The target is an HTH cro/C1-type domain-containing protein, or possibly one domain of it. The site of interest spans several helices and a short loop, and it mixes hydrophobic side chains with lysines and an aspartate. The binder is a nanobody of 124 residues.

Target sequence: MDWQKLLKEIYASGLTQKEMAKKLGVSQPWVNAVLQGRRGKKVSFDIGMAIKSLHETVKVKKIKQITYE

Starting nanobody: QVQLVESGGGLVQAGGSLRLSCAASRRIDDFSVMAWFRQAPGKEREFVAKIFTAVGVTTYGDSVKGRFTISRDNAEYLVYLQMDSLKPEDTAVYYCAAGYTVDGGNPASEYAYWGQGTQVTVSS

Numbering runs sequentially along each chain and follows no antibody convention. All structures and outcomes here are computed predictions, untested at the bench. Each mutant is built on the best design so far, the incumbent, and its replacements are kept only if it comes out ahead. The first incumbent is the starting nanobody, which has no reliably predicted position on the target.

The T101N/D103E mutant is predicted to bind far more avidly than the starting design. With these CDR3 replacements, a defined complex appears. The binder's N101 rests on the target's V26, while its E103 lies against the target's V26 and W30 and hydrogen-bonds to both the backbone and side chain of S27. Glutamate is one methylene longer than aspartate, which plausibly lets it reach S27 while covering hydrophobic surface, though the pair shares the credit. This mutant becomes the incumbent.

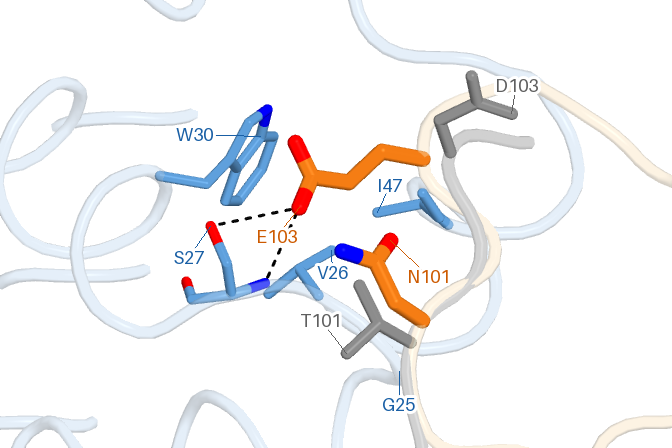
T101N/D103E near the target's G25, V26, S27, W30 and I47, with old side chains gray, new ones orange and target residues blue. The close-ups each come from a single predicted structure, whose polar contacts are dashed; the description keeps to bonds found in a majority of the models.

The binder bearing A54P/T58W is expected to stick far worse than the incumbent. In CDR2, A54 sits against the target's K23 and T58 grazes its M49, but the mutant has no dependable placement. Proline restricts the backbone and tryptophan adds much bulk, so either could disturb the loop.

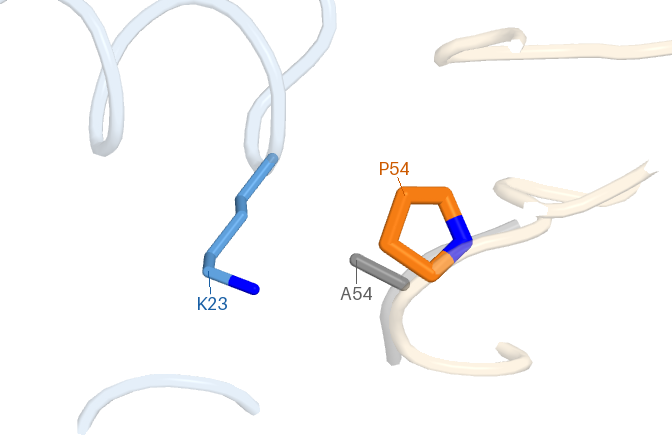
A54P, laid onto the incumbent's pose, beside the target's K23.

For the binder carrying A54I/N101F, predicted association is disfavored relative to the incumbent. Both larger side chains reach further: I54 touches the target's K22 as well as K23, and F101 touches its S27 as well as V26. Elsewhere, the binder's V55 trades the target's S53 for K23, and V102 picks up the target's I47. However, the binder's K50 no longer nestles against the target's D46, and N106 loses its hydrogen bond to that aspartate. Added bulk seems to shift the interface without improving it.

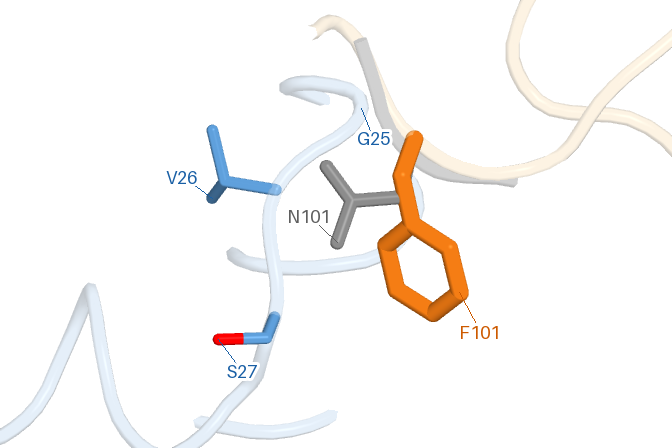
N101F with the target's G25, V26 and S27.

The F52V/A54E mutant is likely to bind far less avidly than the incumbent. The ring of F52, in CDR2, covers the target's L24, D46 and A50, whereas the mutant cannot be placed with confidence. Valine is probably too short to span that patch. Glutamate might seem a natural partner for the target's K23, but any such attraction fails to rescue the pair.

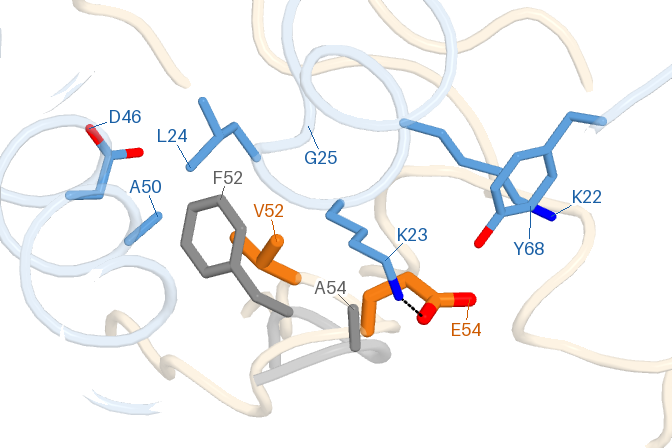
F52V/A54E with the target's K22, K23, L24, G25, D46, A50 and Y68.

The binder bearing V57I/T59Y is predicted to stick far worse than the incumbent. These CDR2 positions normally meet the target's M49 and D46, respectively, and enlarging both leaves the complex unresolved. Crowding is a reasonable guess, especially with a tyrosine ring beside the target's aspartate.

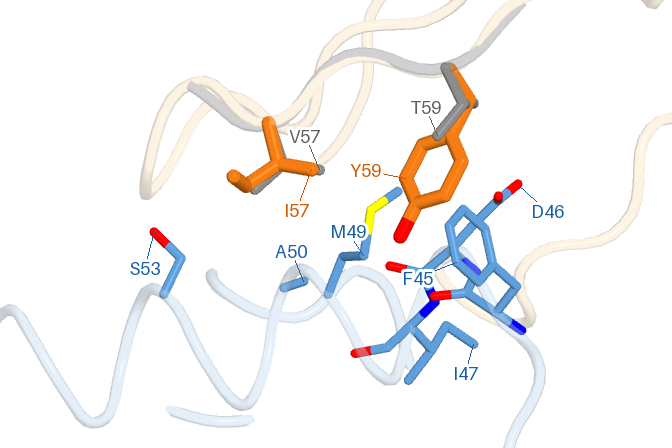
V57I/T59Y, laid onto the incumbent's pose, with the target's F45, D46, I47, M49, A50 and S53.

With K50I/A54G, computed association is strongly disfavored relative to the incumbent. The binder's K50 forms a salt bridge with the target's D46, which isoleucine cannot do, and glycine removes the methyl group that meets the target's K23. No clear binding mode survives, perhaps because the aspartate loses its counter-charge.

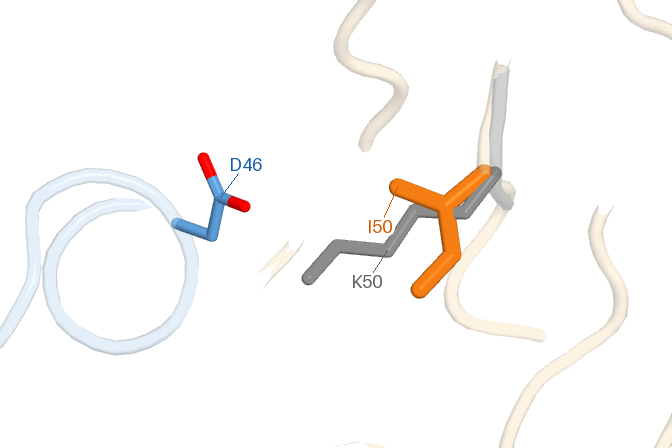
K50I, laid onto the incumbent's pose, beside the target's D46.

The F31P/K50R mutant is expected to bind far less avidly than the incumbent. F31, in CDR1, only brushes the target's K22, and arginine keeps the charge that K50 offers to the target's D46, yet the placement becomes uncertain. Arginine's broader tip may fit poorly, or proline may distort CDR1. This pair cannot tell us which.

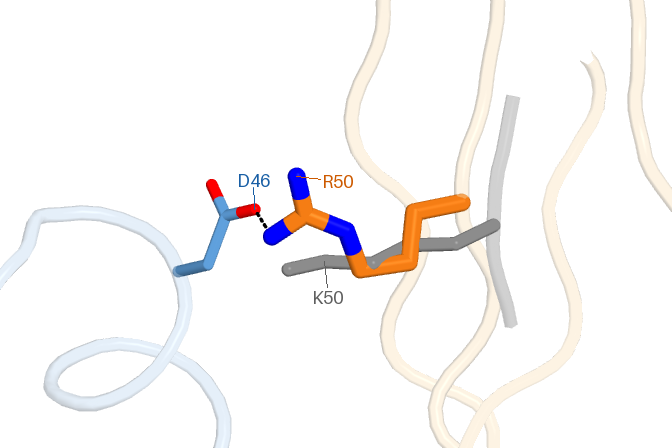
K50R beside the target's D46.

The binder bearing T58A/E103D sticks far worse than the incumbent in the prediction. Position 58 grazes the target's M49 before and after. Position 103 changes sharply: aspartate merely skims the target's G25 and V26, giving up the hydrogen bonds to S27 and the contact with W30. The binder's N106 also loses its bond to the target's D46. Since the charge is unchanged, the likely lesson is that glutamate's length matters, although T58A may contribute.

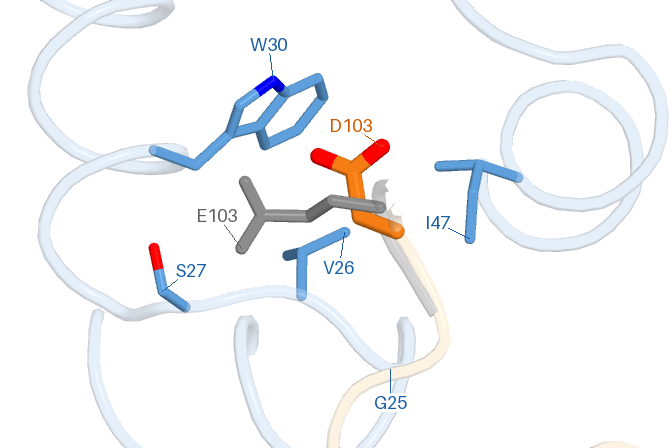
E103D with the target's G25, V26, S27, W30 and I47.

For the binder carrying F52Y/V55I/E103D, modelled association is heavily disfavored relative to the incumbent, and no trustworthy complex emerges. V55, in CDR2, normally fits against the target's A50, S53 and L54, where isoleucine may be too large. Tyrosine adds a hydroxyl near the target's L24 and A50. The shortened side chain at 103 is already suspect, so we learn little about the other two.

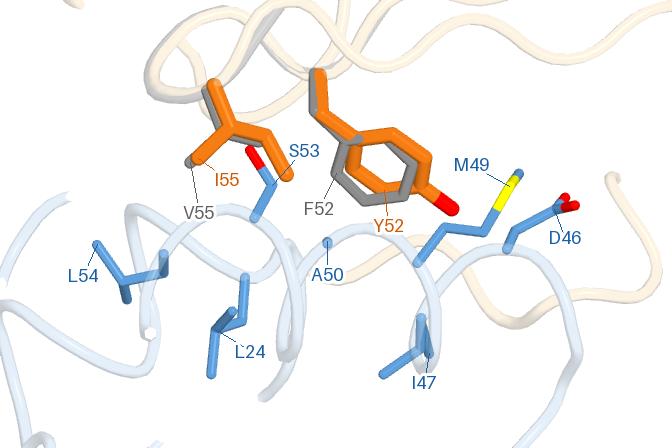
F52Y/V55I, laid onto the incumbent's pose, with the target's L24, D46, I47, M49, A50, S53 and L54.

The F52I/A54L mutant is likely to bind far less avidly than the incumbent. Both replacements are hydrophobic, yet the contacts with the target's L24, D46, A50 and K23 give way to an undefined interface. Shape presumably matters too: isoleucine lacks the flat face of a ring, and leucine needs much more room than alanine.

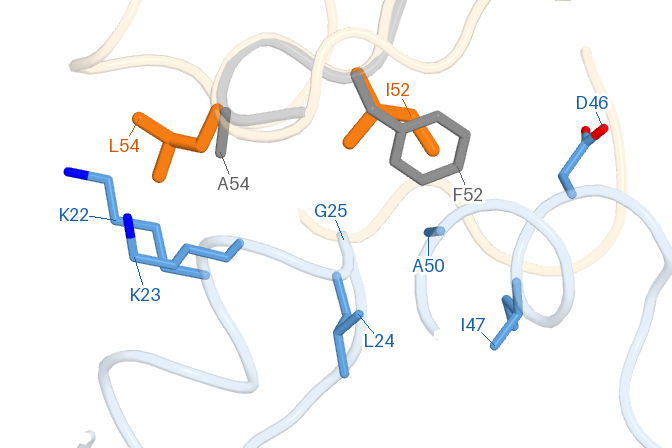
F52I/A54L with the target's K22, K23, L24, G25, D46, I47 and A50.

The binder bearing D30E/V55I/N106T is predicted to stick far worse than the incumbent. D30, in CDR1, has only a glancing contact with the target's K22, V55 lies on the helix carrying the target's L54, and N106, in CDR3, hydrogen-bonds to the target's D46. Each replacement looks mild, but together they leave no settled position. V55I recurs here, which raises suspicion without isolating it.

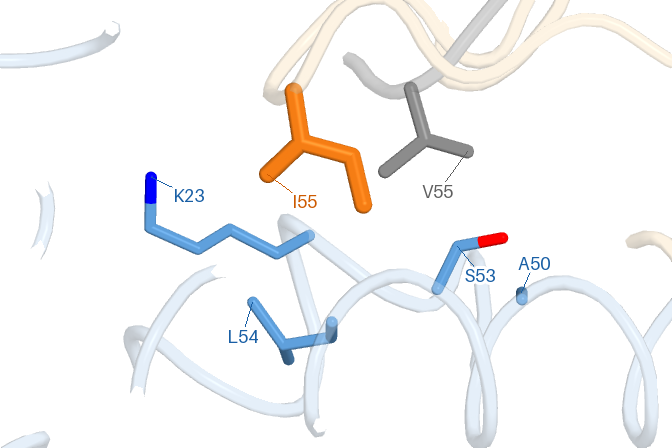
V55I with the target's K23, A50, S53 and L54.

With F52Y/V55I/N101Y, predicted association is strongly disfavored relative to the incumbent. All three side chains grow where the originals already touch the target, N101 at the target's V26 and the others around its A50. The mutant lacks a credible placement even with E103 intact, which suggests little spare room at one or more of these positions.

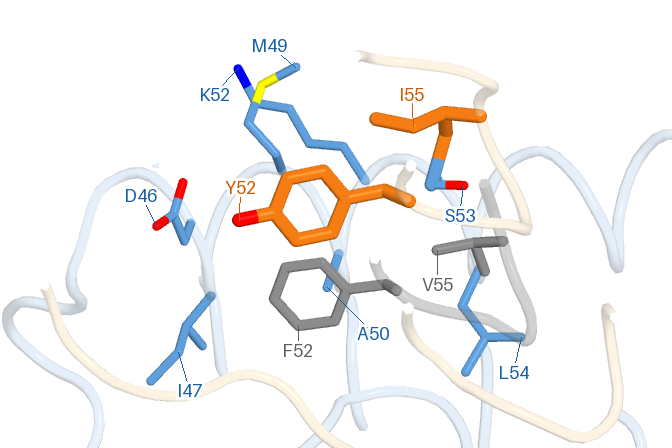
F52Y/V55I with the target's D46, I47, M49, A50, K52, S53 and L54.

The D29N/P107A mutant is expected to bind more avidly than the incumbent. Position 29, in CDR1, hydrogen-bonds through its backbone to the target's K22 both before and after, and position 107, in CDR3, has no lasting target contact in either form. The contacts do not explain the gain. Notice that the bond from the binder's N106 to the target's D46 disappears, so it appears dispensable. This mutant becomes the incumbent.

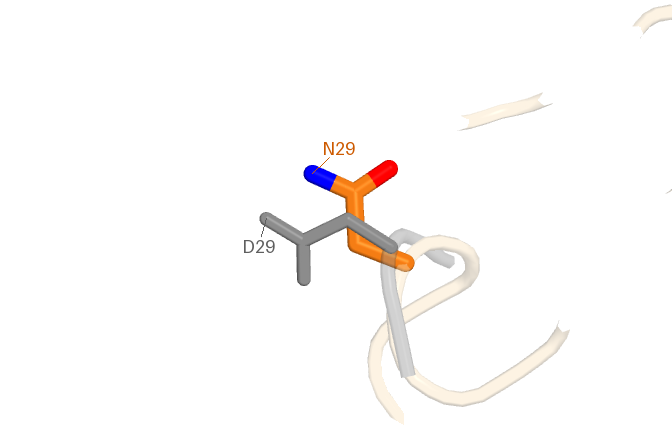
D29N, with no target residue close enough to be drawn.

The binder bearing N29W/V33N is predicted to stick far worse than the incumbent. In CDR1, N29 makes its backbone bond to the target's K22 and V33 lightly touches the target's G25, but the mutant's position is unresolved. Neither side chain offers much direct contact, so the replacements may act by reshaping the loop.

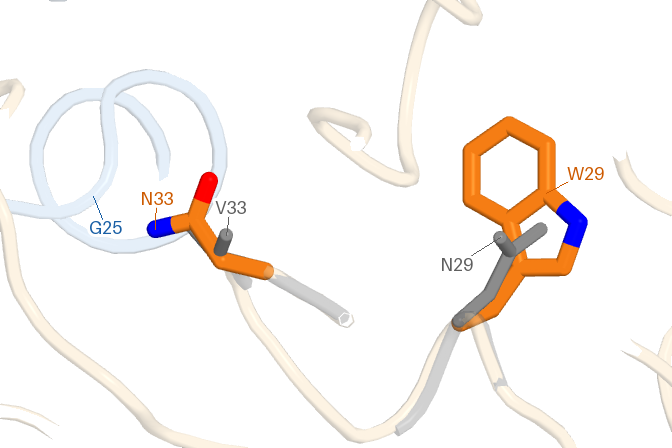
N29W/V33N, laid onto the incumbent's pose, near the target's G25.

For the binder carrying T53V/A54S/T59S, computed association is favored over the incumbent. Within CDR2, position 53 stays clear of the target, and S54 keeps alanine's contact with the target's K23. S59 now hydrogen-bonds to the target's D46, which threonine only leaned against, while the binder's V55 loses its snug contact with the target's S53. The new hydrogen bond is an attractive explanation, since serine may orient its hydroxyl more freely, but no replacement is tested alone. All three pass into the new incumbent.

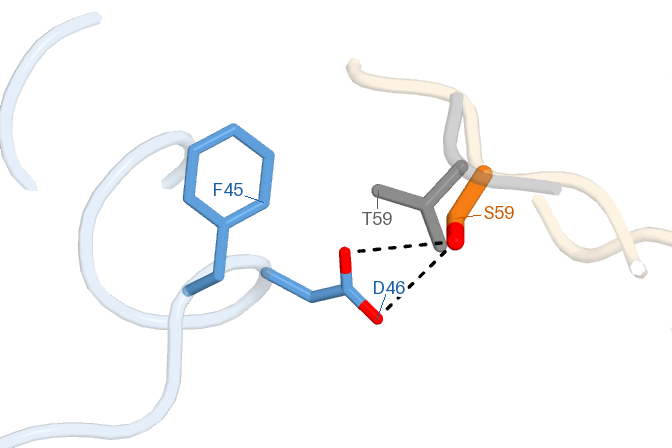
T59S with the target's F45 and D46.

The V33L/S59Y/E103S mutant is likely to bind far less avidly than the incumbent, and its interface is undefined. Tyrosine displaces the small serine bonded to the target's D46, and leucine adds bulk near the target's G25. Serine at 103 is probably too short to reproduce glutamate's contacts with the target's V26, S27 and W30, just as aspartate is.

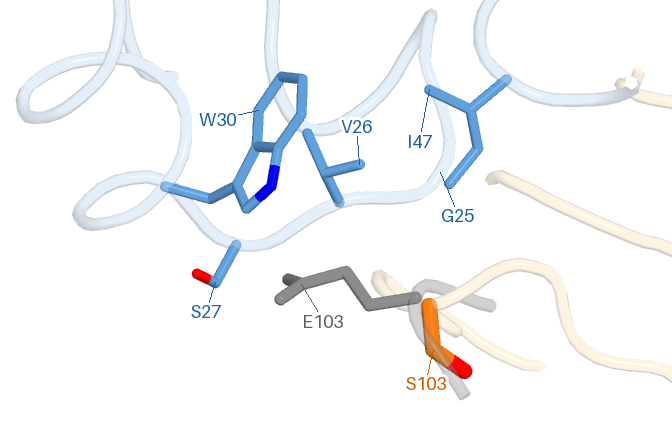
E103S, laid onto the incumbent's pose, with the target's G25, V26, S27, W30 and I47.

The binder bearing N29G/F52Q is expected to stick far worse than the incumbent. F52 by now covers the target's I47 along with L24, D46 and A50, a largely hydrophobic patch that polar glutamine should suit poorly. Glycine could in principle keep the backbone bond to the target's K22, but may loosen CDR1. No reliable complex is obtained.

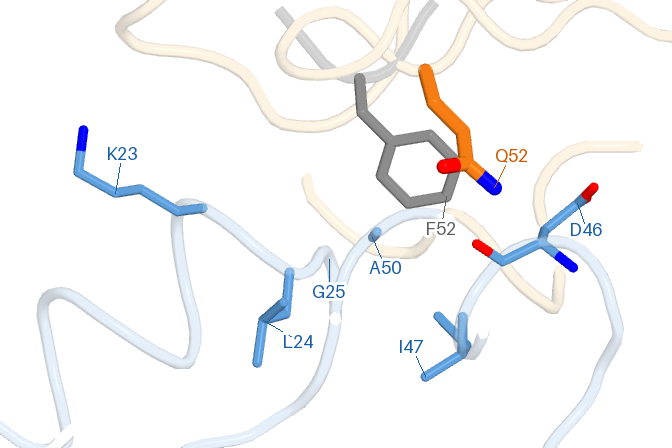
F52Q with the target's K23, L24, G25, D46, I47 and A50.

With N29L/S32W, modelled association is heavily disfavored relative to the incumbent. S32, in CDR1, hydrogen-bonds to the backbone of the target's K22, the residue that N29 also engages. The mutant cannot be positioned with assurance, perhaps because tryptophan removes the hydroxyl and crowds a close approach. Leucine's share is unknown.

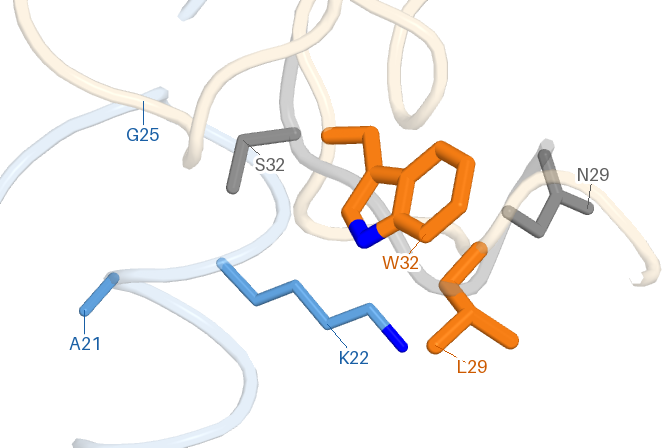
N29L/S32W, laid onto the incumbent's pose, with the target's A21, K22 and G25.

The F52Y/V102I mutant is predicted to bind far less avidly than the incumbent. Y52 keeps the target's L24 and D46 but loses I47 and A50. In CDR3, I102 retains valine's backbone-to-backbone hydrogen bond with the target's G25, yet also loses the target's I47. The binder's N101 gains contact with the target's S27, while E103 acquires a backbone bond to the target's G25 and gives up V26 and its hydrogen bonds to S27. Two small enlargements thus appear to push CDR3 out of position.

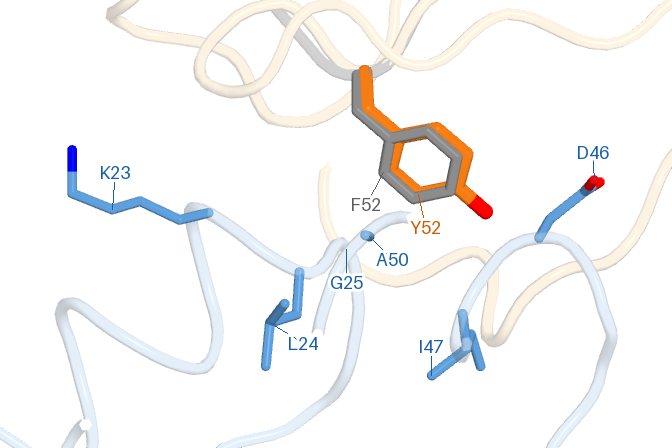
F52Y with the target's K23, L24, G25, D46, I47 and A50.

The best design overall is therefore the T53V/A54S/T59S mutant, which also carries T101N/D103E and D29N/P107A. Its interface is modelled with confidence, and it is predicted to bind far better than the start.

Final nanobody: QVQLVESGGGLVQAGGSLRLSCAASRRINDFSVMAWFRQAPGKEREFVAKIFVSVGVTSYGDSVKGRFTISRDNAEYLVYLQMDSLKPEDTAVYYCAAGYNVEGGNAASEYAYWGQGTQVTVSS

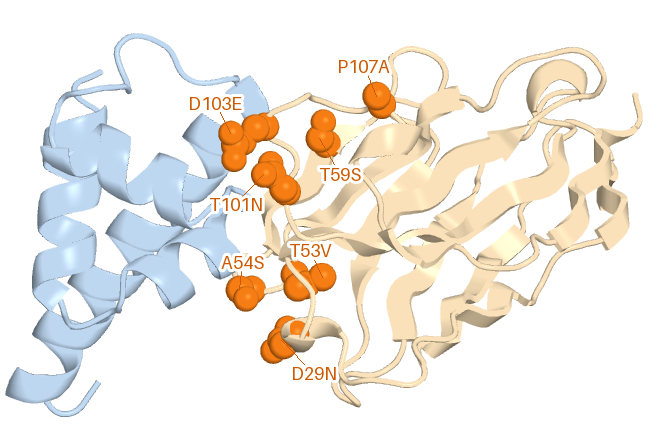
The whole final complex, with the target pale blue, the binder pale orange and side chains that differ from the start as orange spheres.

What does this target want? Because replacements always come in groups, each preference is an inference. Along the target's G25 to S27 loop and W30, the predictions favor a CDR3 with asparagine at 101, valine at 102 and glutamate at 103, long enough to hydrogen-bond to S27. On the target's L24, I47 and A50, they favor phenylalanine at 52, with valines at 55 and 57 covering the neighboring A50, L54 and M49. The target's D46 is best met by lysine at 50 and a small hydroxyl at 59. Near the target's K22 and K23, the favored binder has serines at 32 and 54 and asparagine at 29, whose contact is through the backbone.

The predictions argue against shortening E103, exchanging F52 even for tyrosine, replacing K50, or putting large side chains at 32, 54, 55, 59 and 101. They favor a close fit of mostly modest side chains around one aromatic ring, with polar groups of the right reach for the target's S27 and D46.